Mutational analysis of a nanobody designed against a nucleotidyltransferase domain

The target is a polymerase beta nucleotidyltransferase domain-containing protein from Hyphomicrobiales.

Target sequence: MASRVHSPALRGGLHIDPAVEMAAVRLAEATDAEAIVLFGSRARGDNDGASDWDLCVILPDNVEWGRFTPVTLWPLVSDLGIPIQVVPIRRSVFEEKKTGINNLSHDIARDGVVIHGRPDRTASP

Starting nanobody, numbered sequentially along the chain: QLQLVESGGGLVQAGGSMRLSCAASRNIAMNLMGWHRQAPGKQRELVAKILHKFIVYADSVKGRFTISRDNTKNTVYLQMNSLKVEDTAVYYCAAGYGGDEVDYWGQGTQVTVSS

Modelled complex:
Amino acid sequence: MASRVHSPALRGGLHIDPAVEMAAVRLAEATDAEAIVLFGSRARGDNDGASDWDLCVILPDNVEWGRFTPVTLWPLVSDLGIPIQVVPIRRSVFEEKKTGINNLSHDIARDGVVIHGRPDRTASP
Amino acid sequence: QLQLVESGGGLVQAGGSMRLSCAASRNIAMNLMGWHRQAPGKQRELVAKILHKFIVYADSVKGRFTISRDNTKNTVYLQMNSLKVEDTAVYYCAAGYGGDEVDYWGQGTQVTVSS
């Protein structure tokens, strides 16, 4: 029986700005992302009105190294009128790092809310 | 290849302050940047890392060390205050393209804190 690991929650009753939904669709389409995960204060619900919307793009491992970075992804979200920050992470890196307390992937697995795709790798070894 | 060159290390008395710099050979705006350290006989450990507004500090340095970056100079800094003898180590600049990756290491700079 495979061990369970940390994974982001599926969306519940959390309010998601429609512009964030649009950002997630654009990011997923452009990157063939396995998941788009909202994290940070907006996912926890401890934000204020000025807080950024922090999005993680979980990339397939076969994406060319360096192709998708916060800067190259910025044009996809920059015209939506709300403060969105985008962080790409390859799937294998996310799975490796999500259990270590000093990793961004850990925070995403603990607090994140999936808004597109699937939250984790479901296949067993 | 991205090259990282640390500077600013040296000898300092306990309670003192020191600022390390890491000069990158090209644009680092897209990089996760960080500082790690390795004391004699110990494993290299994270000190601090920064990507955009996301900053993480090791518990042992929280409140005493501050990481910052100047993307126009392709430089990352580590301001170290209230230094302790336990902070003695070689400090390495680190860079990665993903959120939790290190793809490049600097050569390191020695920091020695004397009592």

All structures here are computed, and every statement about binding is a prediction drawn from the modelled interface rather than a measurement.

(1) The first candidate has leucine in place of His52, a residue of the binder's CDR2 that rests against target Pro70. Predicted affinity rises over the starting design, and the mutation is kept. Leucine holds the same contact, while binder Phe54 gains one with target Asp54. A nonpolar side chain probably suits the proline ring better than a polar imidazole.

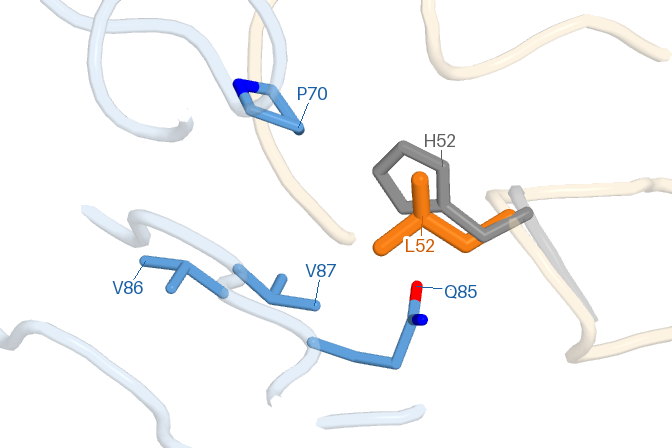
Leucine in place of His52 near target Pro70, Gln85 and Val87, with the old side chain gray, the new one orange and target residues blue. These views use one predicted model apiece and draw its polar contacts as dashes; the discussion ignores those that don't recur across predictions.

(2) Glycine is tried in place of Lys53, which forms salt bridges from CDR2 to target Asp52 and Asp54. The candidate is predicted to bind worse than the best design so far, so lysine stays. Glycine makes no lasting contact, and new packing by binder Met30 and Leu52 apparently cannot replace the lost charge pairing.

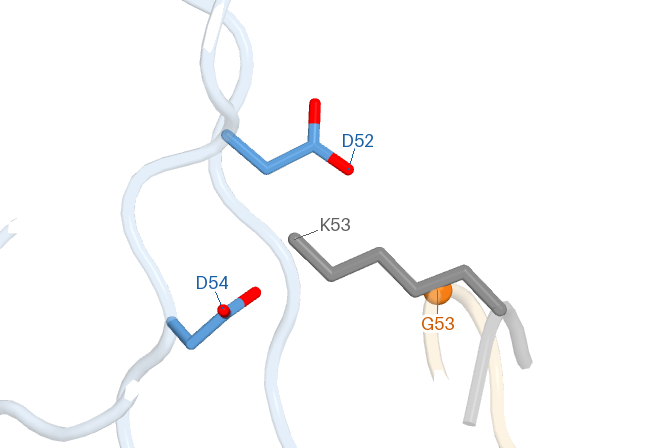
Glycine in place of Lys53, with target Asp52 and Asp54.

(3) This candidate combines leucine in place of Asn31 in CDR1 with threonine in place of Asp100 in CDR3. Asn31 touches target Pro70; Asp100 lies against target Lys97, Asn103 and Leu104, and hydrogen bonds to the Ser105 side chain and the backbone of Leu104 and Ser105. Predicted affinity falls sharply, and neither mutation is kept. The complex cannot be modelled reliably, and the loss cannot be assigned to either mutation alone.

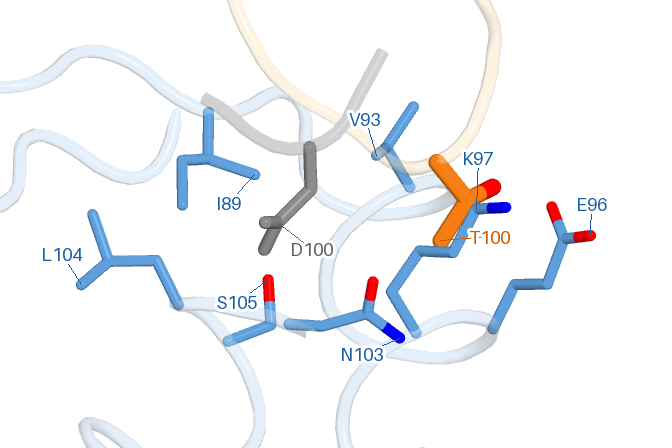
Threonine in place of Asp100, overlaid on the earlier design's pose, with target Lys97, Leu104 and Ser105.

(4) Glutamine in place of Asp100 alters only the binder residue that hydrogen bonds to target Leu104 and Ser105. Predicted affinity is far lower, and aspartate is retained. No dependable binding geometry emerges. These target residues begin a helix, where exposed backbone NH groups favor a negative partner, so a neutral amide is plausibly a poor substitute for a carboxylate.

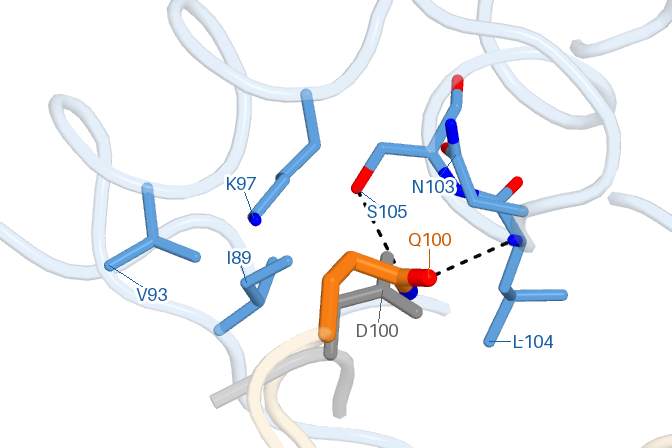
Glutamine in place of Asp100, with target Asn103, Leu104 and Ser105.

(5) In CDR2, tyrosine stands in place of Val56, which contacts only target Asn102. Predicted affinity increases, making this the best design so far. Tyrosine keeps that contact, extends over target Asn103, Leu104 and Asp107, and hydrogen bonds to Asp107; binder Leu52 also meets target Gln85. The likely advantage is reach, with the ring covering more surface and carrying its hydroxyl to an acceptor.

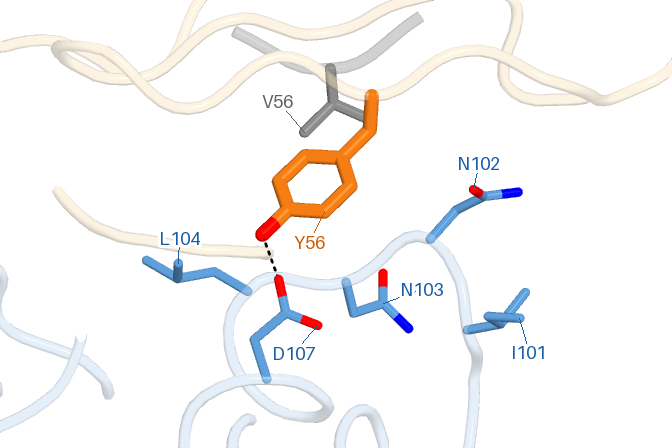
Tyrosine in place of Val56, with target Asn102, Asn103, Leu104 and Asp107.

(6) Glutamate in place of Asp100 lengthens the side chain bonded to target Leu104 and Ser105. Predicted affinity is essentially unchanged, and the mutation is not adopted. Glutamate preserves those hydrogen bonds while its packing shifts toward target Ile89 and Val93. At target Asn102, binder Tyr57 gains a hydrogen bond and binder Lys49 loses one. The contrast with the similarly sized glutamine suggests that charge matters more here than exact length.

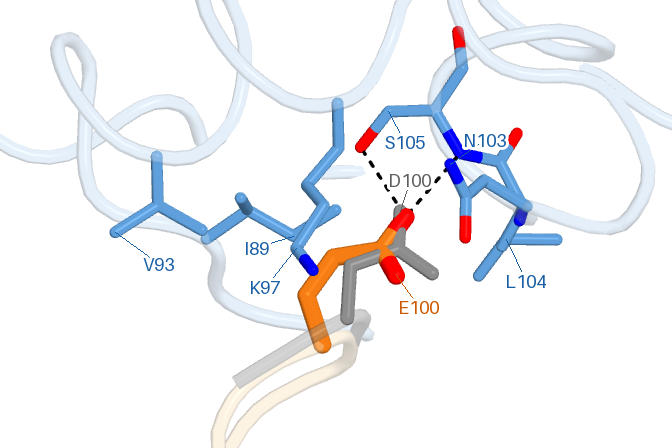
Glutamate in place of Asp100, with target Ile89, Val93, Leu104 and Ser105.

(7) The next candidate has asparagine in place of Lys49 in CDR2 and tryptophan in place of Gly98 in CDR3. Lys49 hydrogen bonds to target Asn103 and the Asn102 backbone, whereas Gly98 only grazes target Pro88. It is predicted to bind better, and both mutations are carried forward. Asn49 has no stable target partner, but Trp98 settles among target Leu59, Val63, Trp65, Gly66, Pro88 and Arg90 and hydrogen bonds to the Arg67 backbone. Binder Asp59 and the Tyr57 backbone gain hydrogen bonds to target Asn102. Burial of the large indole could explain the gain, although the two mutations are not tested separately.

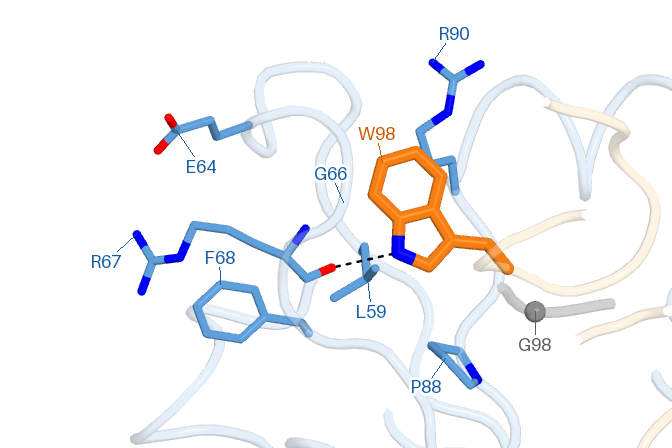
Tryptophan in place of Gly98, with target Leu59, Arg67, Pro88 and Arg90.

(8) Tyrosine in place of Lys53 changes the binder's salt-bridge partner for target Asp52 and Asp54. Predicted affinity decreases steeply, and lysine remains. The nanobody cannot be placed on the target with confidence. Since neither glycine nor a neutral aromatic ring substitutes well, this acidic patch probably calls for a positive charge.

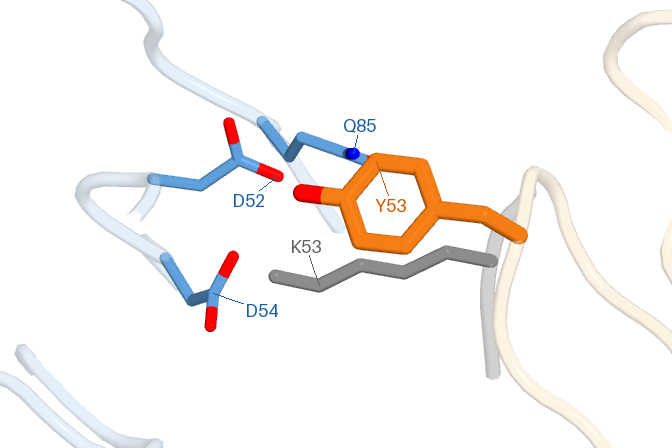
Tyrosine in place of Lys53, overlaid on the earlier design's pose, with target Asp52, Asp54 and Gln85.

(9) This candidate carries tyrosine in place of Asp100, which sits against target Asn103 and hydrogen bonds to Leu104 and Ser105. It is predicted to bind far worse and is set aside. Its modelled position is too uncertain to give contacts, but a bulky, uncharged ring presumably cannot cap the target helix as aspartate or glutamate can.

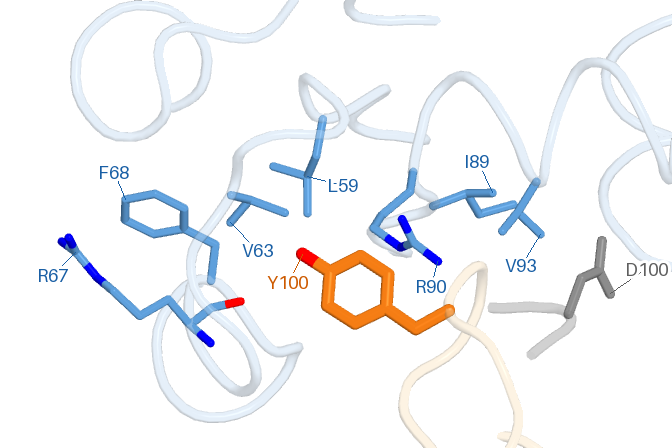
Tyrosine in place of Asp100, overlaid on the earlier design's pose, with target Phe68, Ile89, Arg90 and Val93.

(10) Further along CDR3, isoleucine is put in place of Glu101, which forms a salt bridge with target Arg90 and leans on Val93. Predicted affinity falls far below that of the best design so far, so glutamate is kept. No reliable complex results. Isoleucine might suit the valine, but it offers the arginine no countercharge, which is the likely cost.

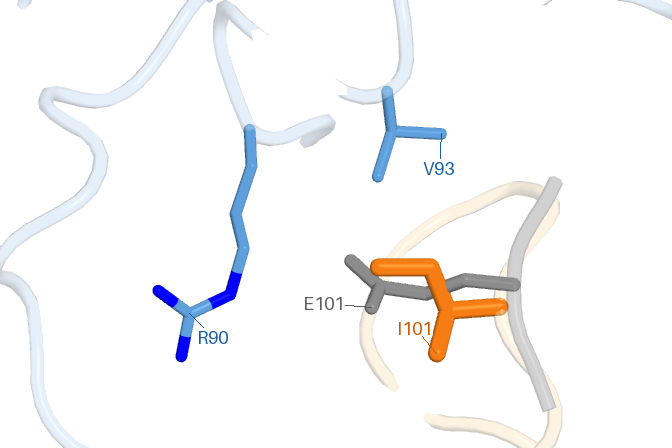
Isoleucine in place of Glu101, with target Arg90 and Val93.

(11) Asparagine in place of Gly99 adds a side chain where the CDR3 backbone hydrogen bonds to that of target Pro88. Predicted affinity is much lower, and glycine stays. The bound arrangement is uncertain, so contacts offer no explanation. Such a close backbone approach may leave little room for a side chain, or require a conformation that favors glycine.

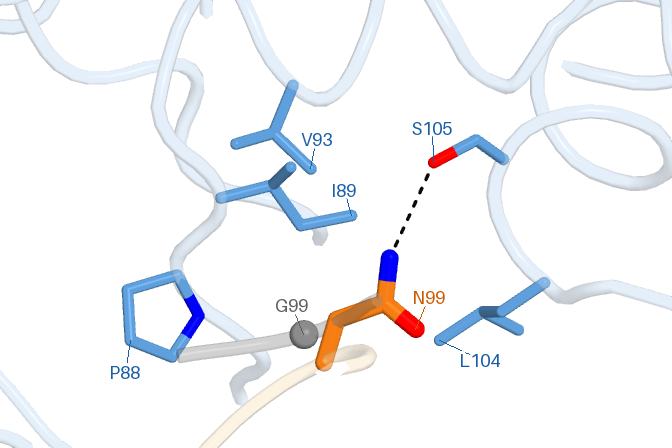
Asparagine in place of Gly99, with target Pro88, Ile89 and Leu104.

(12) Methionine is tried in place of Leu51, a CDR2 residue in only marginal contact with target Pro70, Val87 and Leu104. Predicted affinity holds about level, and leucine is retained. Methionine lies more fully against Pro70 and Leu104, yet the added packing brings no clear benefit. Either hydrophobic side chain seems adequate.

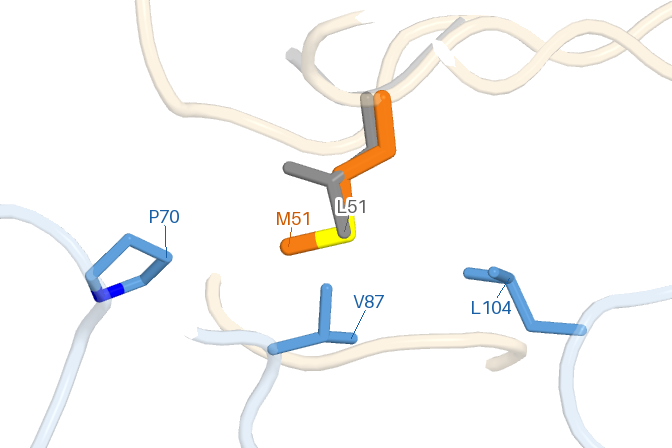
Methionine in place of Leu51, with target Pro70, Val87 and Leu104.

(13) Valine in place of Phe54 removes a CDR2 ring that contacts target Phe39, Asp54, Val87 and Leu104. Predicted affinity decreases greatly, and the mutation is dropped. Valine merely brushes this surface. Binder Lys53 also loses its salt bridge to target Asp54, and binder Tyr56 loses its packing against target Leu104 and its hydrogen bond to Asp107. The ring therefore appears both to fill a largely hydrophobic site and to position its neighbors.

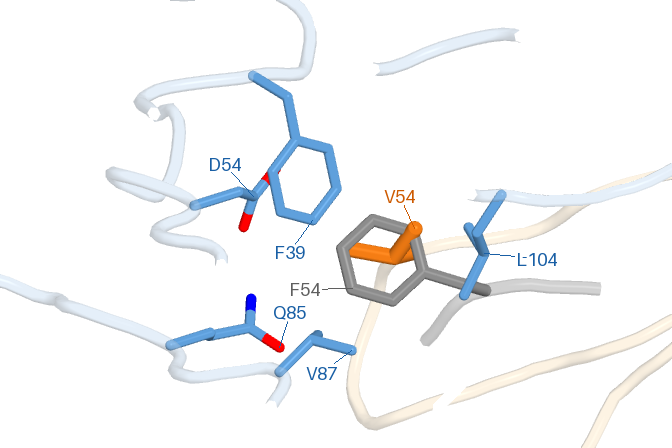
Valine in place of Phe54, with target Phe39, Asp54, Val87 and Leu104.

(14) Isoleucine in place of Phe54 is paired with asparagine in place of Gly99, altering the ring beside target Phe39 and Val87 and the residue bonded to the backbone of target Pro88. The candidate is predicted to bind much worse, and both mutations are discarded. No trustworthy complex is obtained. Asn99 alone already causes a large predicted loss, so little can be inferred about isoleucine.

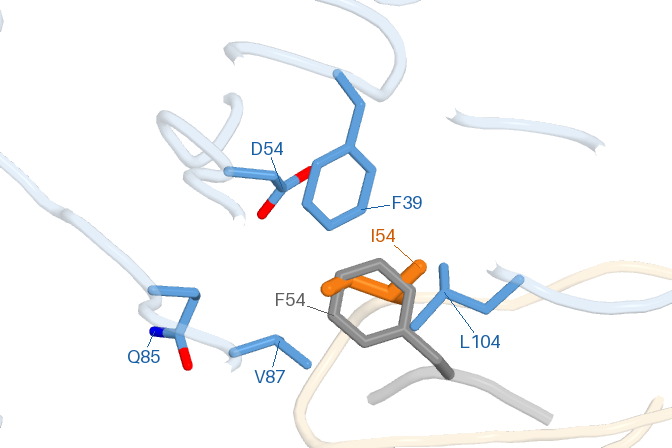
Isoleucine in place of Phe54, with target Phe39, Val87 and Leu104.

(15) Here phenylalanine stands in place of Leu52 and glycine in place of Trp98. In the best design so far, Leu52 skims target Gln85, Val86 and Val87, while Trp98 fills the site around target Leu59, Trp65 and Pro88. Predicted affinity changes little, and neither mutation is adopted. Gly98 gives up the indole's packing and hydrogen bond, whereas Phe52 engages target Pro70, Gln85 and Val87. A gain in CDR2 may offset a loss in CDR3, or Trp98 may contribute less than its contacts suggest.

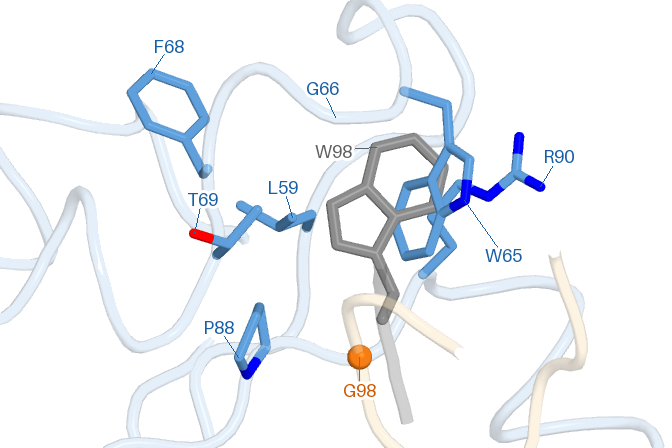
Glycine in place of Trp98, with target Leu59, Trp65, Pro88 and Arg90.

(16) Within CDR3, arginine in place of Tyr97 accompanies leucine in place of Tyr104. Both tyrosines rest against target Trp65, and Tyr97 also meets Gly66 and Thr69. Predicted affinity falls markedly, so both rings are retained. Arg97 touches only Trp65, and binder Leu104 makes no persistent contact. Binder Trp98 loses its hydrogen bond to target Arg67, and binder Phe54 its contact with target Val87. Reduced aromatic packing around Trp65 is a plausible cause, though each mutation's share is unknown.

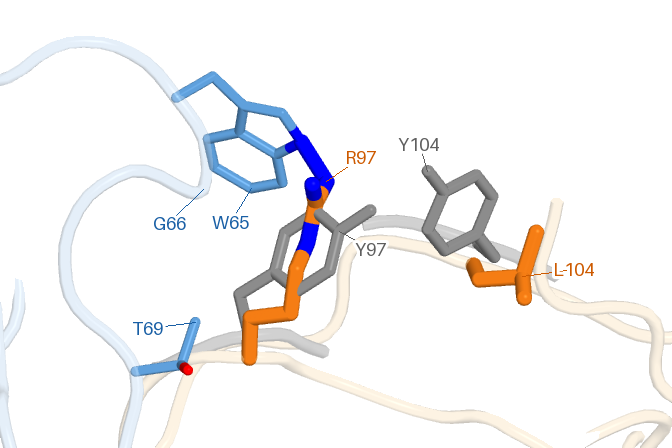
Arginine in place of Tyr97 and leucine in place of Tyr104, with target Trp65, Gly66 and Thr69.

The best design overall is candidate 7, with asparagine in place of Lys49, leucine in place of His52, tyrosine in place of Val56 and tryptophan in place of Gly98. Its interface is modelled with confidence, and its predicted affinity is far higher than that of the starting nanobody.

Final sequence: QLQLVESGGGLVQAGGSMRLSCAASRNIAMNLMGWHRQAPGKQRELVANILLKFIYYADSVKGRFTISRDNTKNTVYLQMNSLKVEDTAVYYCAAGYWGDEVDYWGQGTQVTVSS

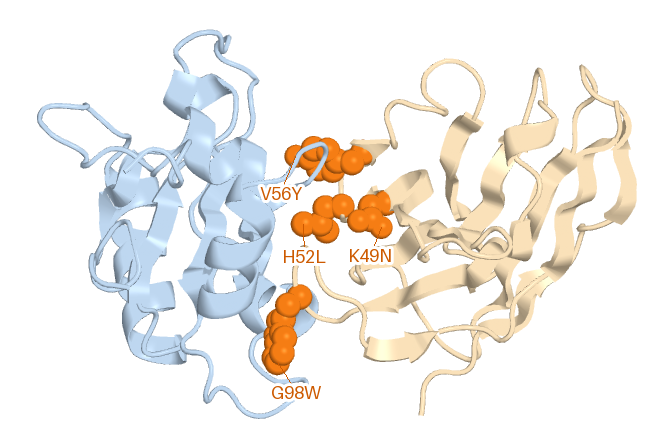
The whole final complex, with the target pale blue, the binder pale orange and side chains that differ from the start as orange spheres.

Against this target, the predictions favor a binder that combines matched charges with aromatic packing. In CDR2, they favor lysine at position 53 for target Asp52 and Asp54, phenylalanine at 54 for the surface around target Phe39 and Val87, and tyrosine at 56 to reach target Asp107. Leucine is preferred to histidine at binder position 52, and either leucine or methionine serves at 51.

In CDR3, the predictions favor glycine at 99 against the target backbone, aspartate or glutamate at 100 for the helix beginning at target Leu104, and glutamate at 101 for target Arg90. Aromatic residues at binder positions 97, 98 and 104 appear to suit the region around target Trp65, although that evidence comes only from paired mutations. The changes to avoid are those that neutralize binder positions 53, 100 or 101, reduce Phe54 to a small side chain, crowd Gly99, or remove both tyrosines beside target Trp65.